# Swapping side chains on a minibinder for the Obg domain

A phenylalanine sits on a short helical stretch of the target, between two histidines, in a site otherwise made mostly of loops. The target is the Obg domain of the GTPase Obg from Campylobacter jejuni subsp. jejuni serotype O:2. All structures and binding effects described here are model predictions, and experiments might show something different.

Target sequence: MFIDSVKITLASGDGGKGAVSFRREKHVPLGGPDGGDGGNGGDIIFVCDNNTHTLVNFKGKRELRAQNGAGGMGRNKNGKKGENLELIVPEGTQVIDAQTNEILLDLTKEGQRELFLKGGKGGLGNTHFKHATNQRPDYAQPGIKGESRLVRLELKLI

Starting binder sequence: ESRAVREDKEHARELRKGIRFSEDFLAEGRLLPGDAELTREYLELFQRTLAKVERRLARAAAEAAQ

The two are predicted to dock like this:
């Protein structure tokens, strides 16, 4: 089956939120902050590969999302970075904004890798907000949401 | 209301909260220099991202009014 045009929503991963957490030790009822940072969301990356000749792997898919970054945890444990989503396309593939018809990327060479949507930044955990007037901060930063874009993938033929 | 608009509205709320808390911490306390620097970097990122999200929301609202 040969497919040379698809319309699809692509989304990078959200950043995880920072943790609000406090050390819990025996006989210490008010431990200081130990919340770790959220992980970054995964990126959307296009990879040009001449072993692929059509866009059939995208047929019927309305949306592809990279993995979100995990939230921060106690004991200063940071959230895991979300896995990148690598989209394998043939040489000659154009990425087009479906709303404006602007060509956003042009994949023309074997091995070409293009960062298309950057994952969201993970938020800082509450360990970063301890200071003289707030020894047990009950705040952590949110993560930044990833980007989402409706695109057409078009393969230029011979 | 589209899913994209709902997600943008939620994102804007989270960003405004992050901005407010970051500003309060920078103004109020004597954070360690490294933490203060990180907090300023995130504040700038939140402000830039919020501006982008708000422009998208304004465009969507204008289109819906037609």
């Amino acid at each position: 089956m040969f497919i040379d045009s698809v319309k699809i929503t692509l989304a990078s991963g959200d950043g995880g939120k920072g943790a609000v957490s406090f050390r819990r030790e025996k006989h210490v009822p008010l431990g200081g902050p130990d919340g770790g940072d959220g992980g970054n969301g995964g990126d959307i990356i296009f990879v040009c590969d001449n072993n692929t000749h059509t866009l059939v792997n995208f047929k019927g898919k309305r949306e592809l999302r990279a993995q979100n970054g995990a939230g921060g945890m106690g004991r200063n444990k940071n959230g895991k970075k979300g896995e990148n989503l690598e989209l394998i396309v043939p040489e000659g593939t154009q990425v087009i904004d479906a709303q404006t018809n602007e060509i956003l990327l042009d994949l023309t060479k074997e091995g070409q890798r293009e960062l298309f949507l950057k994952g969201g930044k993970g938020g800082l955990g509450n360990t970063h907000f301890k200071h003289a007037t707030n020894q047990r901060p009950d705040y952590a930063q949110p993560g930044i949401k990833g980007e989402s874009r409706l695109v057409r993938l078009e393969l230029k033929l011979i | 209301e589209s899913r994209a608009v709902r997600e943008d509205k939620e994102h804007a709320r989270e960003l405004r909260k992050g901005i407010r808390f970051s500003e309060d911490f920078l103004a109020e306390g004597r954070l360690l220099p490294g933490d203060a620097e990180l907090t300023r970097e995130y504040l700038e990122l939140f402000q830039r991202t919020l501006a982008k999200v708000e422009r998208r929301l304004a465009r969507a609202a204008a289109e819906a009014a037609q």

The 66-residue binder faces the site with two helices and their connecting loop. Residues numbered above 100 belong to the target, and all others to the binder. Each design is made from the running best and compared with it, beginning with the starting binder.

## Leu15Ala/Phe21Leu

On the first helix, Leu15 grazes the target's Ile144 and Phe21 rests against Tyr139. What happens when both shrink?

The design is predicted to bind more weakly, and its position on the target is uncertain. Losing ring-to-ring contact with Tyr139 may matter, but the two swaps cannot be separated.

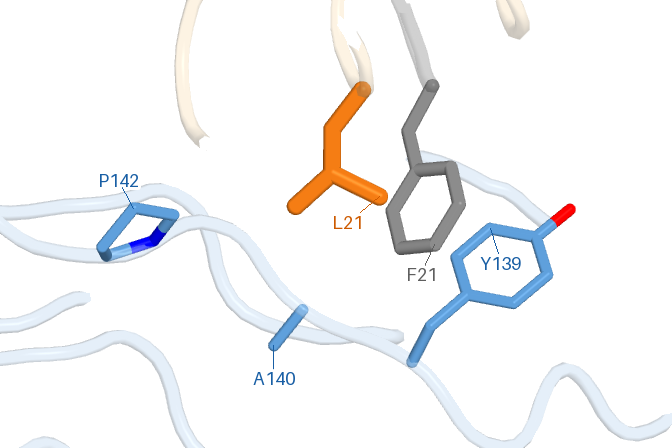
Phe21Leu beside Tyr139, Ala140 and Pro142, with the old side chain gray, the new one orange and target residues blue. Here and below, any dashes link polar atoms that lie close in one sampled model; the text follows the consensus of the predictions, so the two can differ.

## Leu45Val

Leu45, on the second helix, lies against the target's Lys121 and Ile144. How does valine compare?

The predicted effect is negative, with no reliable placement of the binder. Valine is shorter and branches next to the backbone, so it probably fits this hydrophobic contact less well.

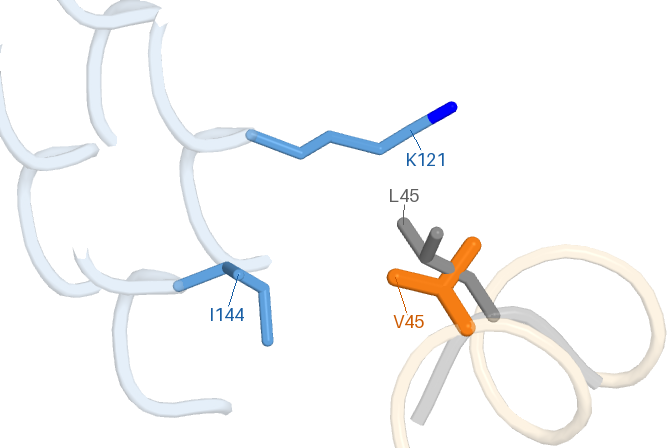
Leu45Val with target residues Lys121 and Ile144.

## Ser22Tyr/Glu28Tyr/Phe46Leu

On the first helix, Ser22 hydrogen-bonds to Gln141 and Glu28 leans on His131. On the second, Phe46 covers Gln141, Pro142 and Ile144. What follows from adding two rings and removing one?

These swaps are predicted to be severely damaging, leaving the binding mode unresolved. Tyrosine may crowd the space that serine occupied, though any of the three could be responsible.

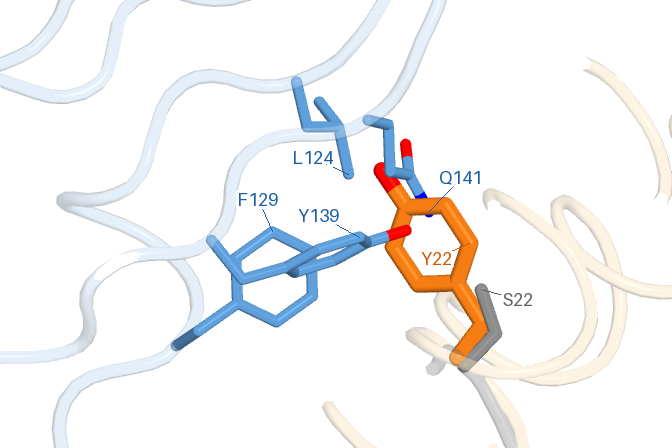
Ser22Tyr, laid onto the earlier design's pose, near Leu124, Phe129, Tyr139 and Gln141.

## His11Phe/Phe21Leu

His11, early in the first helix, touches the target's Lys145, while Phe21 meets Tyr139. How do phenylalanine and leucine fare in their places?

The pair is predicted to impair binding greatly, and no dependable arrangement emerges. Phenylalanine lacks histidine's polar atoms, but the ring at 21 is also gone, so the cause stays open.

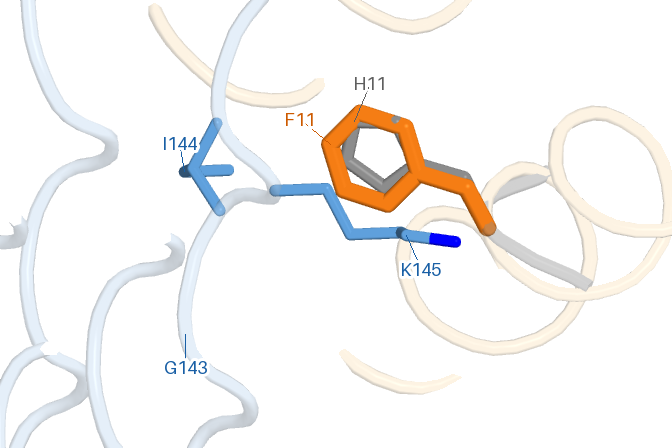
His11Phe, laid onto the earlier design's pose, beside Gly143, Ile144 and Lys145.

## Phe21His/Glu28Leu/Gly29Ala

Phe21 contacts Tyr139, Glu28 contacts His131, and Gly29 in the binder's loop brushes that same histidine. What does changing all three do?

The binder is predicted to bind more weakly, with its placement in doubt. The smaller, more polar ring, the lost carboxylate or a stiffer loop could each contribute.

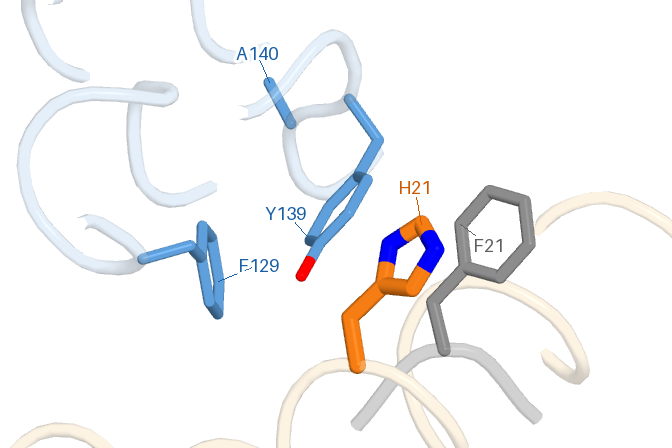
Phe21His near the target's Phe129, Tyr139 and Ala140.

## Leu31Asn/Phe46Leu

Leu31 in the loop nestles against Phe129 and His131, and Phe46 spans Gln141, Pro142 and Ile144. What is the effect of asparagine and leucine here?

The predicted effect is negative, and the complex cannot be modelled with confidence. Both swaps remove hydrophobic surface, which plausibly loosens packing at either spot.

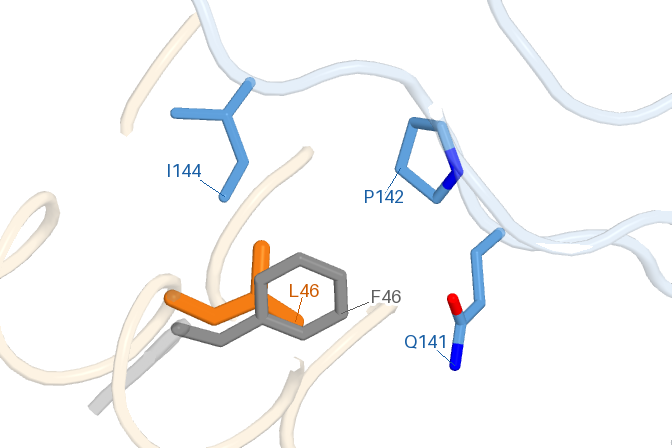
Phe46Leu with Gln141, Pro142 and Ile144 of the target.

## Glu28Ser

Glu28, at the end of the first helix, lies alongside the target's His131. What changes with a short, neutral side chain?

This swap alone is predicted to impair binding, and the pose is uncertain. Glutamate's reach and its ability to accept hydrogen bonds probably suit the histidine, which serine may be too short to meet.

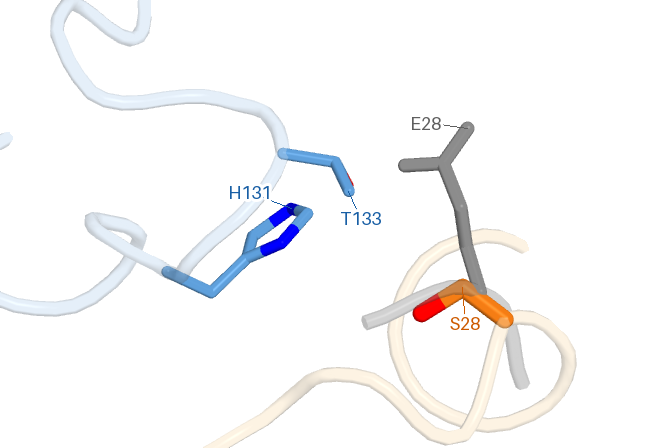
Glu28Ser near the target's His131 and Thr133.

## Phe21Ser/Thr39Trp

Phe21 sits on Tyr139, whereas Thr39 on the second helix only skims Leu124 and Phe129. What if the first becomes small and the second large?

The combination is predicted to be damaging and yields no trustworthy pose. Serine may leave Tyr139 uncovered, or tryptophan may lack room.

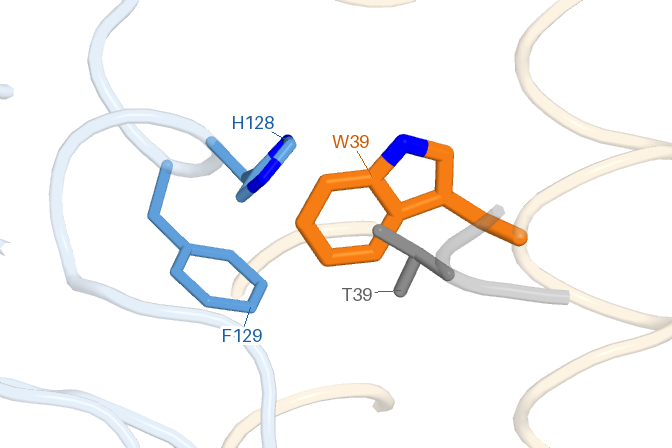
Thr39Trp, laid onto the earlier design's pose, beside His128 and Phe129.

## Thr49Met

Thr49, farther along the second helix, makes glancing contact with the target's Ile144. How does a longer, nonpolar side chain do?

The design is predicted to bind far more weakly, with no clear position on the target. So light a contact does not explain this, although methionine may be too long for the space.

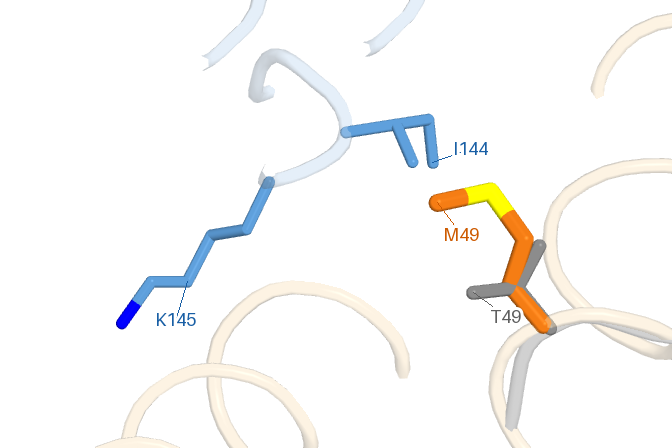
Thr49Met, laid onto the earlier design's pose, near Ile144 and Lys145.

## Phe25Tyr/Glu28Asn/Leu45Ala

Phe25 on the first helix presses against Phe129 and His131, Glu28 adjoins His131, and Leu45 meets Lys121 and Ile144. What comes of adding a hydroxyl to the first and shortening the others?

The predicted effect is strongly negative, and the pose is unresolved. Shortening 28 or 45 alone was already predicted to impair binding, so the tyrosine need not be at fault.

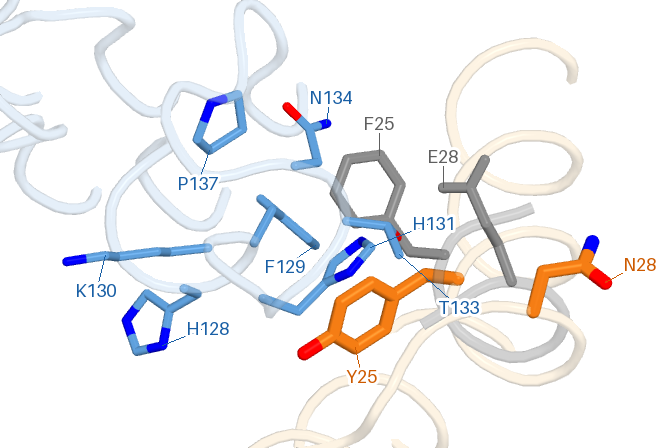
Phe25Tyr and Glu28Asn among target residues including Phe129, His131 and Thr133.

## Phe25Arg/Leu45Ile

Phe25 contacts the rings of Phe129 and His131, and Leu45 contacts Lys121 and Ile144. How do arginine and leucine's isomer compare?

Together they are predicted to impair binding, and the binder has no assured placement. Arginine brings charge to an aromatic patch, while isoleucine shares valine's early branching. Either could be the problem.

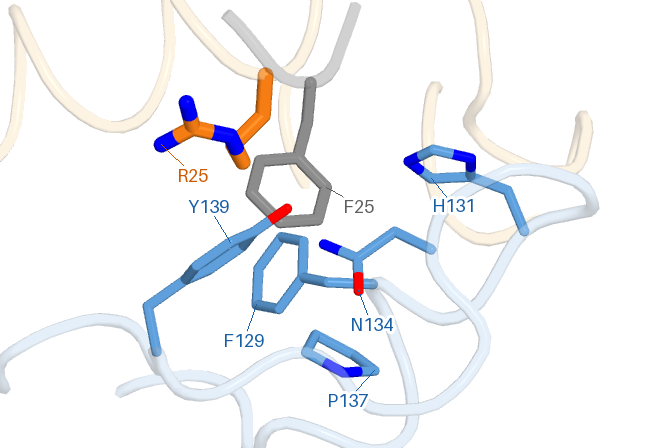
Phe25Arg near the target's Phe129, His131 and Tyr139.

## Gly18Ala/Phe21Tyr/Phe25Leu

Along the first helix, Gly18 scarcely reaches Tyr139, Phe21 rests on it, and Phe25 meets Phe129 and His131. What happens when this face is reshaped?

The design is predicted to bind more tightly and becomes the running best, carrying all three swaps forward. Ala18 now touches Pro142, Tyr21 contacts both Phe129 and Tyr139, and Leu25 keeps the partners of Phe25. Elsewhere, Arg30 gains contact with His131 and Thr133, while Phe46 loses Pro142. Alanine may steady the helix and fill a gap, but no swap can be credited individually.

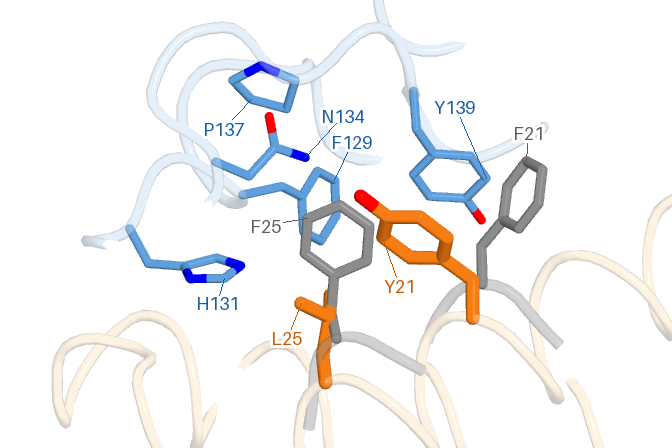
Phe25Leu and Phe21Tyr with target residues including Phe129, His131 and Tyr139.

## Ala18Leu/Tyr21Phe/Leu31Gln

Ala18 touches Pro142, Tyr21 lies against Phe129 and Tyr139, and Leu31 rests on Phe129. What follows from enlarging the first, removing the second's hydroxyl and making the third polar?

These swaps are predicted to be highly damaging, and no reliable pose is found. Leucine may be too bulky beside Pro142, and glutamine may suit Phe129 poorly. The hydroxyl's own role remains unknown.

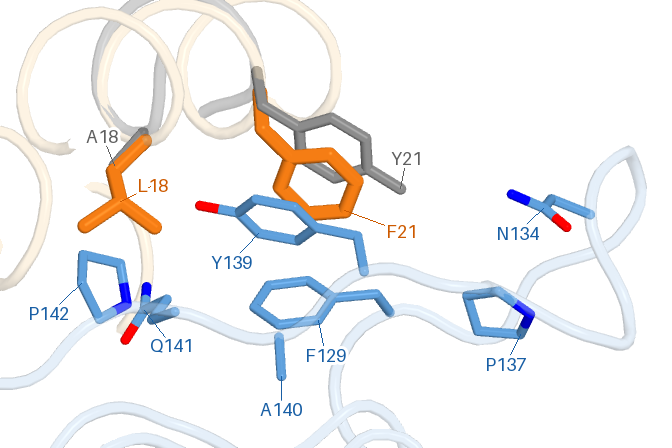
Tyr21Phe and Ala18Leu, laid onto the earlier design's pose, near Phe129, Tyr139 and Pro142.

## Tyr42Glu

Tyr42 on the second helix lies against Lys121, Leu124 and Gln141 and hydrogen-bonds to the backbone of Gly122. What does a negative charge do beside the target's lysine?

The binder is predicted to bind much more weakly, its binding mode now uncertain. Glutamate offers neither a broad ring nor a hydroxyl donor, and any attraction to Lys121 apparently fails to compensate.

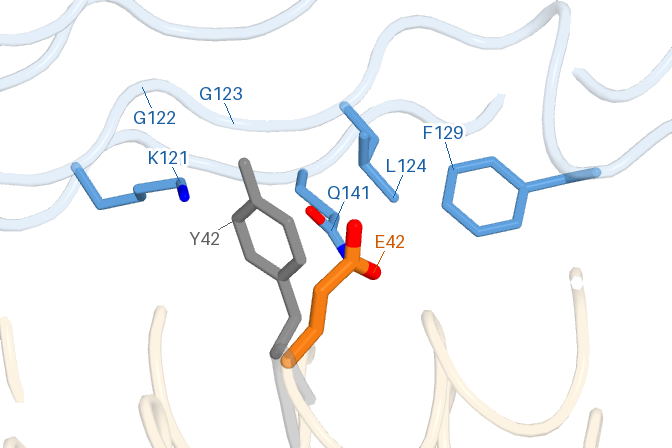
Tyr42Glu, laid onto the earlier design's pose, with Lys121, Gly122, Leu124 and Gln141.

## Arg30Lys

Arg30 in the binder's loop contacts His131 and Thr133. What is the effect of exchanging one positive side chain for another?

The swap is predicted to be highly advantageous, and Lys30 joins the running best. It touches the same target residues, so the contacts do not account for the gain. Its slimmer tip may simply fit more easily.

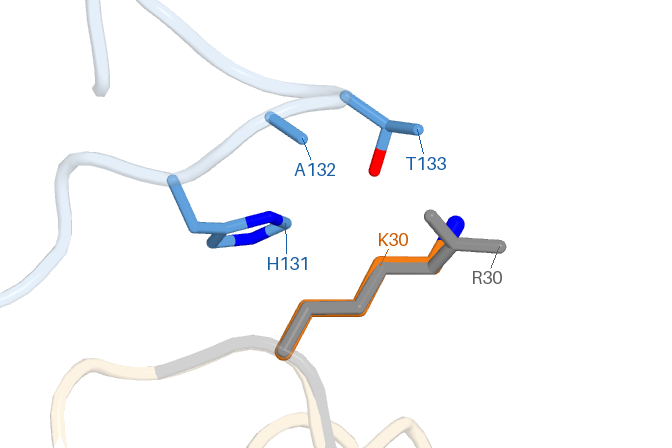
Arg30Lys beside the target's His131, Ala132 and Thr133.

## His11Tyr/Leu25Phe

In the running best, His11 touches Ile144 and Lys145 and hydrogen-bonds to the latter's backbone, while Leu25 contacts Phe129. How do larger, aromatic side chains fare at both positions?

The pair is predicted to improve binding, and both swaps enter the running best. Tyr11 keeps the packing and backbone bond with Lys145 but lets go of Ile144. The restored Phe25 reaches Tyr139 as well as Phe129. Glu28 also gains a hydrogen bond to His131, Tyr42 packs against Gly122, and Phe46 regains Pro142. The interface may be seated more snugly, though either swap could be the cause.

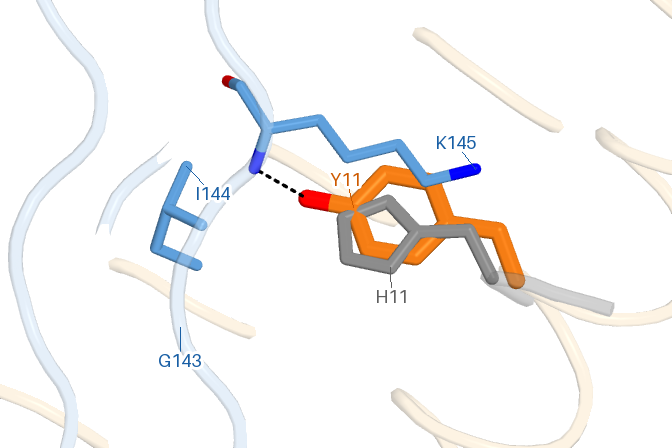
His11Tyr with the target's Gly143, Ile144 and Lys145.

## Asp24Ala/Asp35Asn

Asp24 on the first helix has no lasting target contact, while Asp35 on the second packs against His128 and hydrogen-bonds to it. What happens without their charges?

The swaps are predicted to be tolerated, with binding about unchanged, so the running best stays as it is. Ala24 remains out of steady contact. Asn35 keeps aspartate's interactions and adds a hydrogen bond to the His128 backbone, suggesting that polarity matters more here than charge.

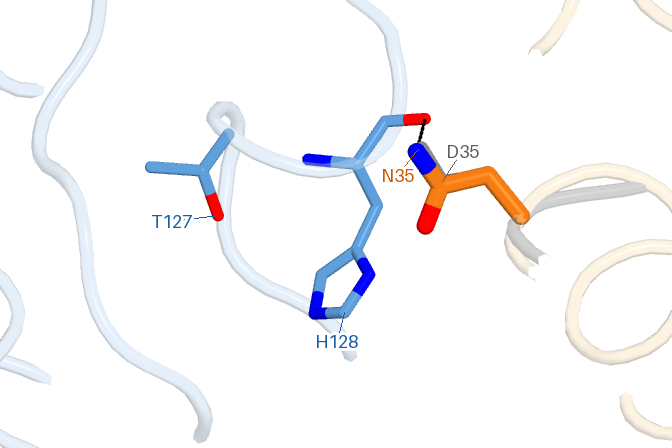
Asp35Asn near the target's Thr127 and His128.

## The best design and what the target wants

The overall best carries His11Tyr/Gly18Ala/Phe21Tyr/Arg30Lys. It is predicted to bind far more tightly than the starting binder, with a confidently modelled interface.

Final binder sequence: ESRAVREDKEYARELRKAIRYSEDFLAEGKLLPGDAELTREYLELFQRTLAKVERRLARAAAEAAQ

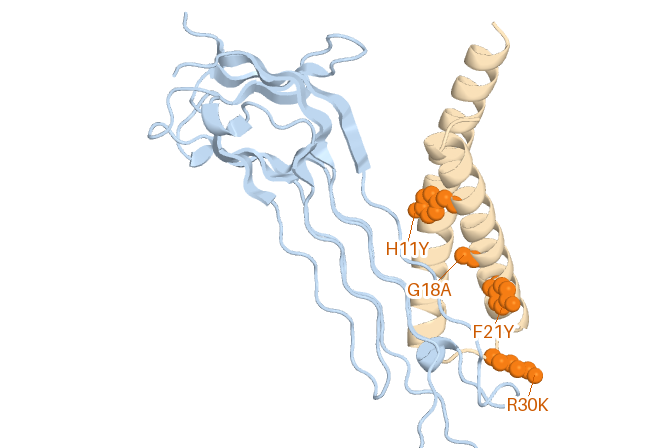
The whole final complex, with the target pale blue, the binder pale orange and side chains that differ from the start as orange spheres.

On the binder's first helix, the predictions favor rings at 21 and 25 against the target's Tyr139 and Phe129, a small alanine at 18 beside Pro142, and a ring at 11 that can hydrogen-bond to the Lys145 backbone. These preferences come from combined swaps, and leucine also served at 25.

Around the loop, they favor Glu28 and Lys30 as polar partners for His131 and Thr133, with hydrophobic Leu31 on Phe129. On the second helix, aspartate or asparagine at 35 suits His128. Tyr42 supplies both packing and a bond to the Gly122 backbone, while Leu38 covers Leu124, and Leu45, Phe46 and Thr49 gather around Ile144.

The clearest things to avoid, each predicted to impair binding by itself, are glutamate at 42, methionine at 49, valine at 45 and serine at 28. Less certainly, the predictions disfavor bulk at 18, 22 and 39, smaller residues at 21 and 46, charge at 25 and polar side chains at 31.